The starting design was a 64-residue minibinder that laid its β-strands against a bacterial DUF4143 domain-containing protein.

Target: MMTCLAYCQERAKEFSCARQLVITLSDEEHCELDVFMLIDNQLALCIECKSGEYRQDIDRYVSLRKRLGLTGKKLVMCVAGLSDEHARGLTAMYDLTFVSEQGLLPHLRTLF

Starting binder: ELRVRRIGPTRAEVSSDDGDPPLRAVLQRSRPGRYLTLVLPRERLYVVQADDDEPDRVRLIEVN

Here is the predicted structure of the unmutated complex.
């Protein structure tokens, strides 16, 4: 994660980020974003980092992406141990972006 | 009109009574001297930012 943040910070004209950001979706509904980035005061990117079982969470993150009105490129599940082929399959199947740890930086490069 | 109040070493509160709906948000420190959060009024997503050196200037940046 630190390498990816450093990359974005170097490439962005303006860069803000927060980890473990608690946000309020409604009066009684909250969620926590693992990594949030704002690039050039216009591109919002949410990254969820998973080191274990992630499949039970997919539907929740699809719903969150829709609730936030973000396109699939802007909500990323970075799953430790996921192969690039499997990540591409999941990305094609769900309206989210899945990456391996190695695939996160290449994905970020596509956003610049 | 937006107002900012520090509520701890890493958190600040932003409020406005004259919005529709009124805005209340807790901002988290993103780096020394800068605070941010996300708010979702009327299904529009805004990043709310405030800086210590400009406490009267809260920025709302629509990102969806």

Binder L36, L38 and V47 covered a hydrophobic patch on the target's strands, while binder L40 and L45 reached the helix carrying target L68. Hydrogen bonds lined the edges. All structures and binding effects described here were computed by a prediction model, and none was measured.

## Candidate 1

The first replacement was L to K at position 38, in binder strand 5, where the leucine rested against target I23 and F36. It underperformed the starting design badly in silico. No reliable placement emerged, probably because a charge is costly to bury among hydrophobic residues.

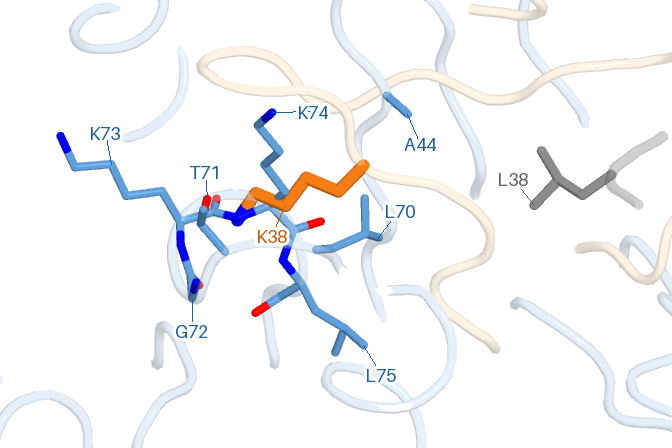
L to K at position 38, overlaid on the earlier pose, with the old side chain gray, the new one orange and target residues, including A44, L70 and K74, blue. The close-ups each come from a single predicted structure, whose polar contacts are dashed; the text goes by what most predictions agree on, which may be fewer bonds.

## Candidate 2

Three replacements came together: S to N at position 30, L to I at 36 and L to R at 45. The serine grazed target C17, binder L36 touched target L21, and binder L45 met target L68 and L70. The combination heavily underperformed in silico and could not be placed with confidence. Arginine facing leucines was a plausible culprit, though never tested alone.

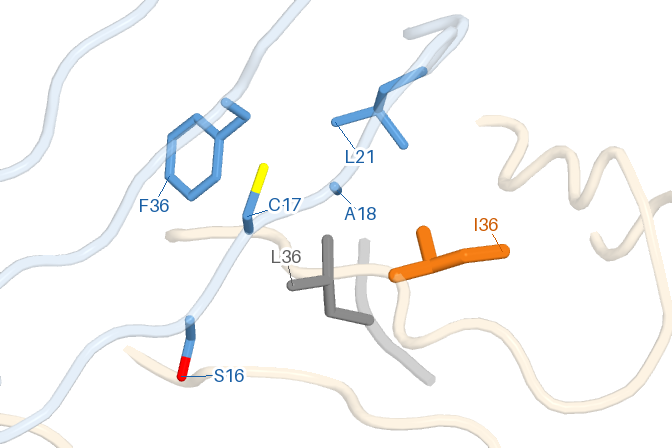
L to I at position 36, with target L21 and F36.

## Candidate 3

S to R at position 30 changed only the serine beside target C17. In silico it underperformed by a wide margin, leaving the binding mode uncertain. That edge may lack room for a long, charged side chain.

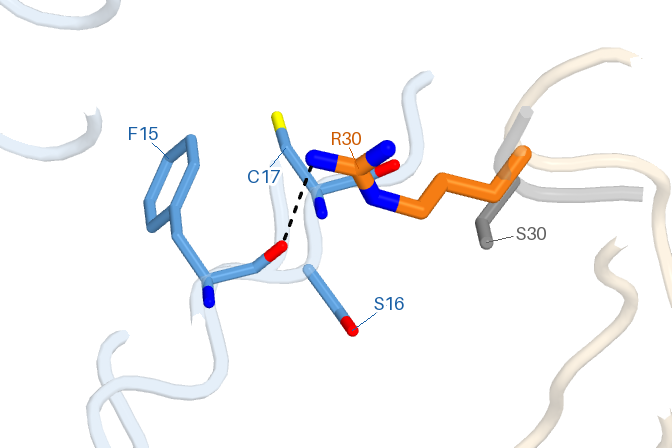
S to R at position 30, with target F15, S16 and C17.

## Candidate 4

This candidate combined L to V at positions 36 and 45 with N to Q at 64. The leucines had covered target L21, L68 and L70, and the asparagine hydrogen-bonded to the target's L68 backbone. It greatly underperformed in silico. Binder V36 only skimmed the surface, V45 kept just target L68, and the terminal hydrogen bond disappeared. The valines probably had too little reach.

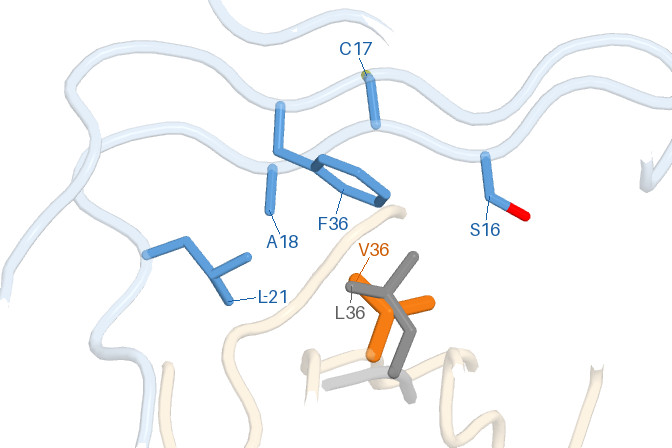
L to V at position 36, with target S16, C17, A18 and L21.

## Candidate 5

Next came L to G at position 38, facing target I23 and F36, and Q to R at 49, which hydrogen-bonded to target S16. The pair underperformed severely in silico, with no dependable pose. Glycine presumably emptied the hydrophobic centre, although arginine may have contributed.

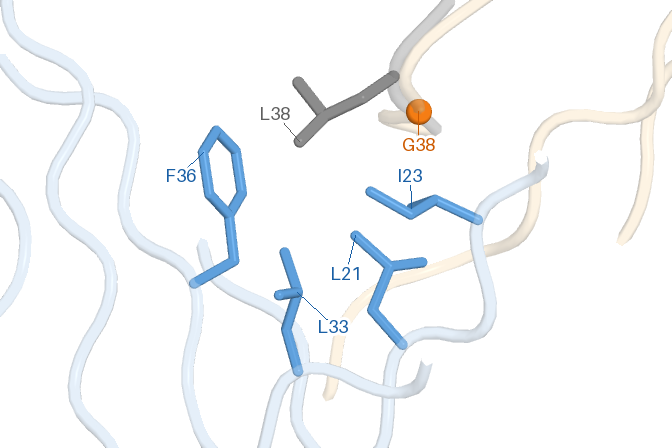
L to G at position 38, overlaid on the earlier pose, with target L21, I23, L33 and F36.

## Candidate 6

The replacements were Q to F at position 28, L to V at 40 and V to M at 47. On the target, the glutamine bonded to the R19 backbone, the leucine met R67 and L68, and the valine met F36 and L38. This set underperformed sharply in silico. Binder F28 lay against target L21 and V22, V40 traded the helix for target T24 and L25, and binder R34 lost its bond to target S16. The new contacts apparently did not repay the losses.

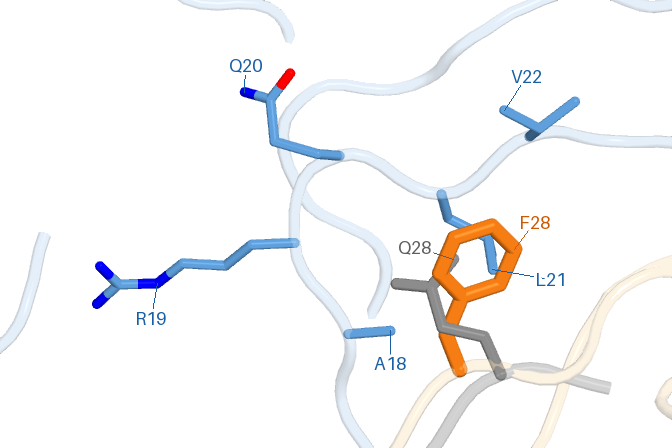
Q to F at position 28, with target R19, L21 and V22.

## Candidate 7

L to P at position 23 altered a strand 3 residue with no persistent target contact. It outperformed the starting design in silico and became the incumbent. Proline made no lasting contact either, but binder S30 gained a hydrogen bond to the target's C17 backbone, suggesting an indirect effect on how the sheet sat.

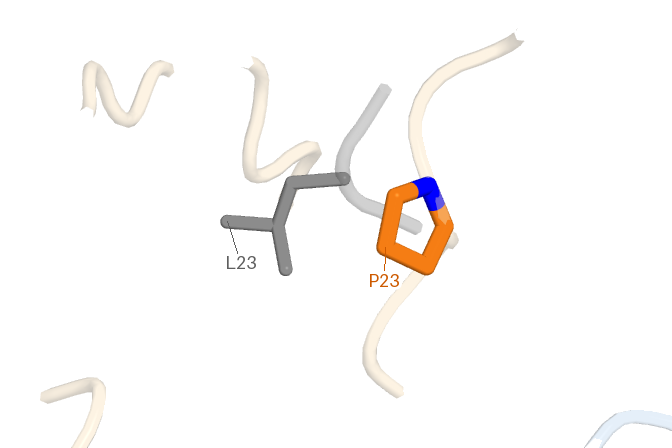
L to P at position 23, with no target residue near enough to draw.

## Candidate 8

E to H at position 1 changed the binder's N-terminus, which had no stable partner on the target. The candidate underperformed the incumbent in silico. Histidine found no partner either, so the contacts offered no explanation.

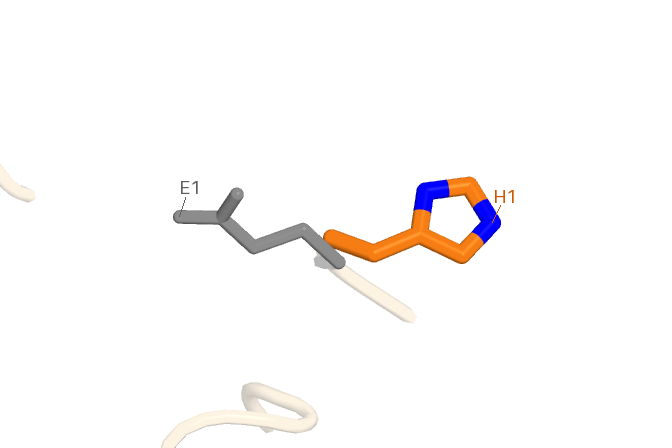
E to H at position 1, with no target residue in drawing range.

## Candidate 9

Q to T at position 28 accompanied S to T at 30. Both old residues hydrogen-bonded to the target backbone, the glutamine at R19 and Q20, the serine at C17. In silico, the pair underperformed. The threonines touched the target without making those bonds, and binder L45 left target L68 and L70. These losses probably outweighed new contacts at the binder's C-terminus.

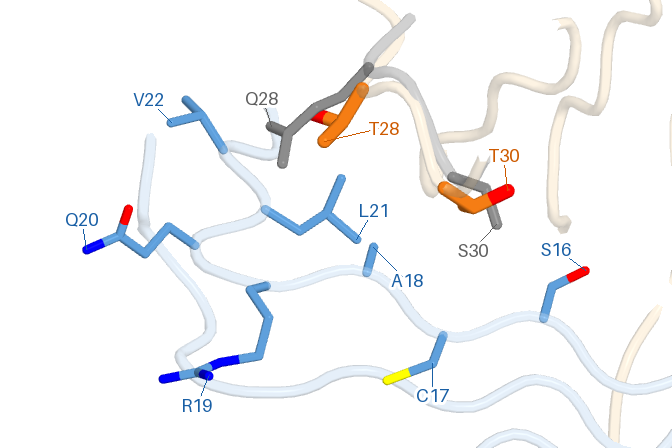
Q to T at position 28 and S to T at 30, with target S16 through V22.

## Candidate 10

Q to T at position 28 returned, now with P to I at 41 and V to I at 58. Only the glutamine had engaged the target, at R19, Q20 and L21. This candidate outperformed in silico, and all three replacements were carried forward. Binder T28 still touched target L21, binder T37 bonded to the target's V22 backbone, and binder L38 paired backbone to backbone with target T24. Removing proline may have let strand 5 pair more regularly, but no variant isolated that change.

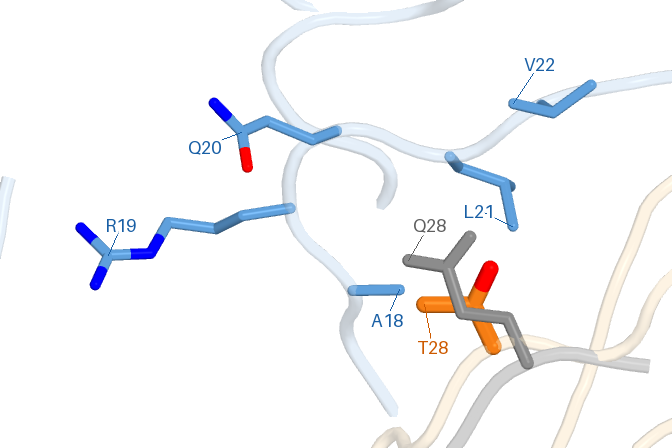
Q to T at position 28, with target A18 through V22.

## Candidate 11

R to V at position 29, which brushed target A18, came with L to F at 38, which sat against target I23 and F36. The result underperformed the new incumbent drastically in silico. No trustworthy pose was found, perhaps because the ring crowded a site that suited leucine.

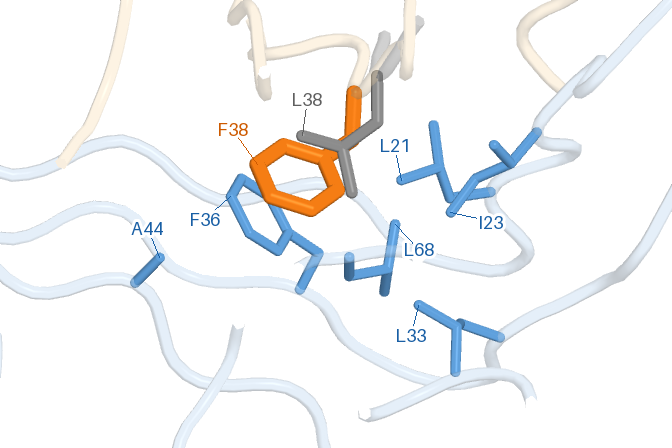
L to F at position 38, with target L21, I23, L33 and F36.

## Candidate 12

Here the replacements were P to H at position 23, T to Y at 28 and R to L at 29. The threonine leaned on target L21, while the other two made only glancing contact. Together they underperformed markedly in silico. Tyrosine met target H30 instead, and binder S30 lost its bond to target C17, suggesting that the binder had shifted.

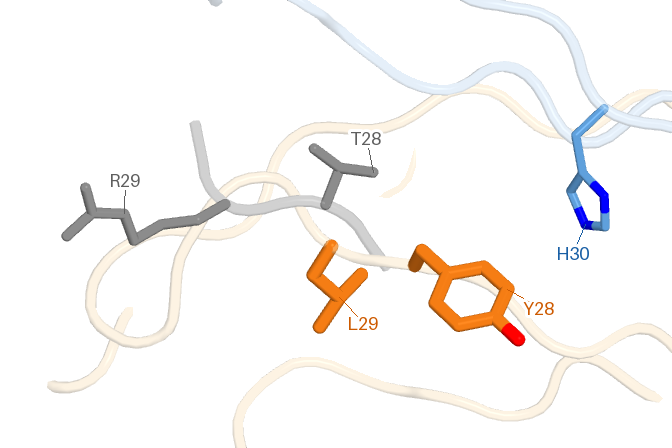
T to Y at position 28 and R to L at 29, with target H30 and the old binder overlaid on the new pose.

## Candidate 13

V to A at position 4 was paired with P to L at 23. The valine had no consistent target contact, and the proline skimmed target T24 and D27. The pair outperformed in silico and became the incumbent. The restored leucine now lay against target T24, S26 and D27, and binder L38 took over target L21 from binder L36. The strand pairing gained in candidate 10 may have brought position 23 within reach, although alanine's share remained unknown.

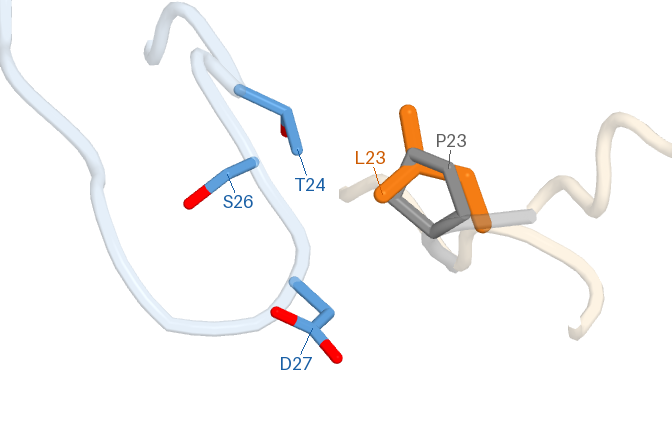
P to L at position 23, with target T24, S26 and D27.

## Candidate 14

R to H at position 24, lightly touching target T24, joined L to I at 45, which spanned target L68 and L70. In silico this underperformed by a large margin. Histidine's backbone bonded to target D27, but isoleucine retained only target L68. As with valine earlier, a β-branched residue seemed unable to span both leucines.

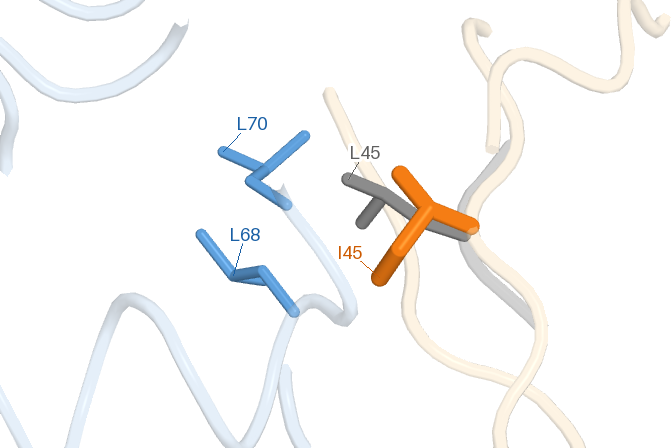
L to I at position 45, with target L68 and L70.

## Candidate 15

This candidate carried L to D at position 23, Q to Y at 49 and V to R at 63. On the target, the leucine covered T24, S26 and D27, the glutamine grazed S16, L38 and N41, and the valine met A44. It underperformed badly in silico, without a credible pose. Turning hydrophobic contacts into charged ones was a likely cost.

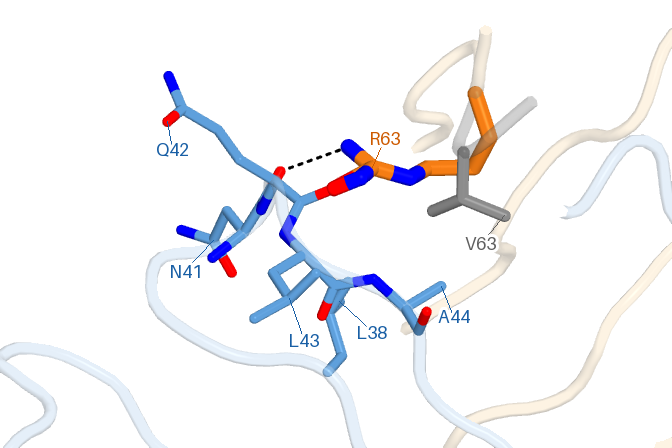
V to R at position 63, with target N41, Q42 and A44.

## Candidate 16

L to F at position 38 was now tried alone, where leucine contacted target L21, I23 and F36. It strongly underperformed in silico. The ring additionally reached target L33, A44 and C46, but binder R34 lost its salt bridge to target E14, and binder T28 left target A18. Extra bulk at the centre may have disturbed the edge.

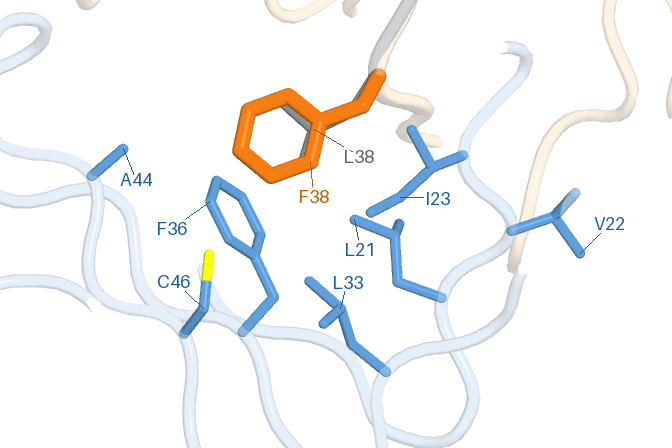
L to F at position 38, with target I23, L33, F36, A44 and C46.

## Candidate 17

Strand 5 received R to M at position 34, L to S at 36 and L to M at 40. The arginine had engaged target E14 and S16, the first leucine target F36, and the second target T24, L25 and R67. The trio underperformed in silico. Binder M40 kept the backbone bond to target T24, but binder M34 and S36 scarcely reached the surface, and binder L23 disengaged. A new salt bridge from binder R31 to target E14 may have partly compensated.

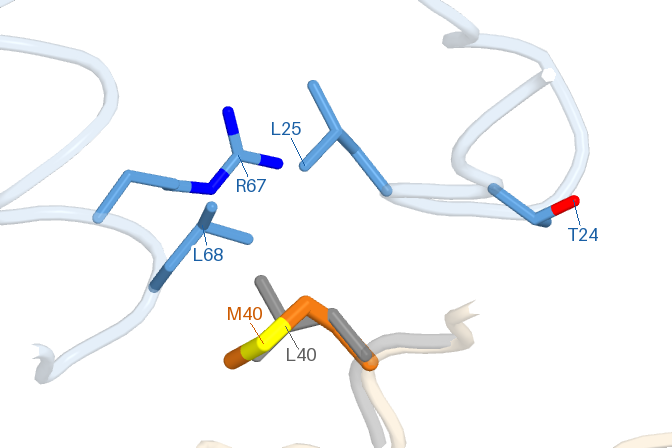
L to M at position 40, with target T24, L25, R67 and L68.

## Candidate 18

R to K at position 29 exchanged a residue that only brushed target A18. It ran about level with the incumbent in silico and was not kept. Lysine preserved both the charge and the marginal contact, which probably explained the tie.

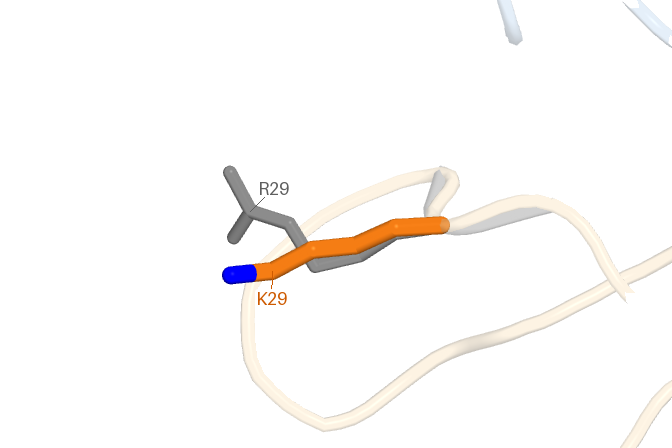
R to K at position 29, with no target residue close enough to show.

## The final design

Candidate 13 was the best overall and far outperformed the start in silico. It carried V to A at position 4, Q to T at 28, P to I at 41 and V to I at 58.

Final binder: ELRARRIGPTRAEVSSDDGDPPLRAVLTRSRPGRYLTLVLIRERLYVVQADDDEPDRIRLIEVN

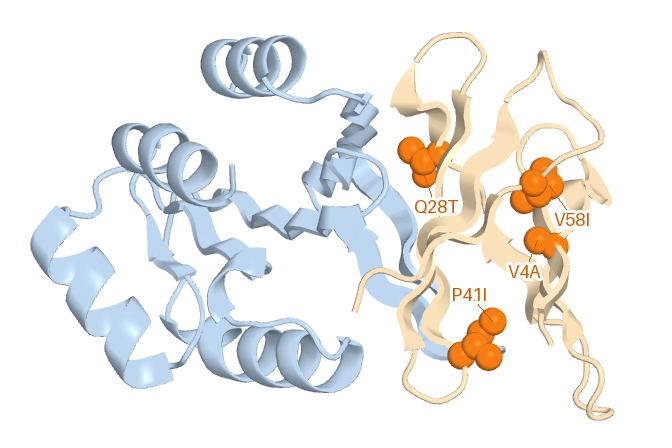
The final complex, with the target pale blue, the binder pale orange and side chains that differ from the start as orange spheres.

The predictions favored a binder whose strand 5 hydrogen-bonded to the target backbone at V22 and T24, beside a closely fitted hydrophobic core. They preferred leucine at binder position 38, against target L21, I23 and F36, and at 45, against target L68 and L70. Binder L23, L36, L40, V47 and V63 extended that nonpolar surface. At the rim they favored polar partners: binder S30 for the target's C17 backbone, binder R34 for target E14 and S16, and binder N64 for the target's L68 backbone.

The clearest things to avoid in these predictions were lysine or phenylalanine at binder position 38 and arginine at 30, each tested alone. Combined replacements also argued, less firmly, against glycine at 38, smaller residues at 36, and β-branched or charged residues at 45.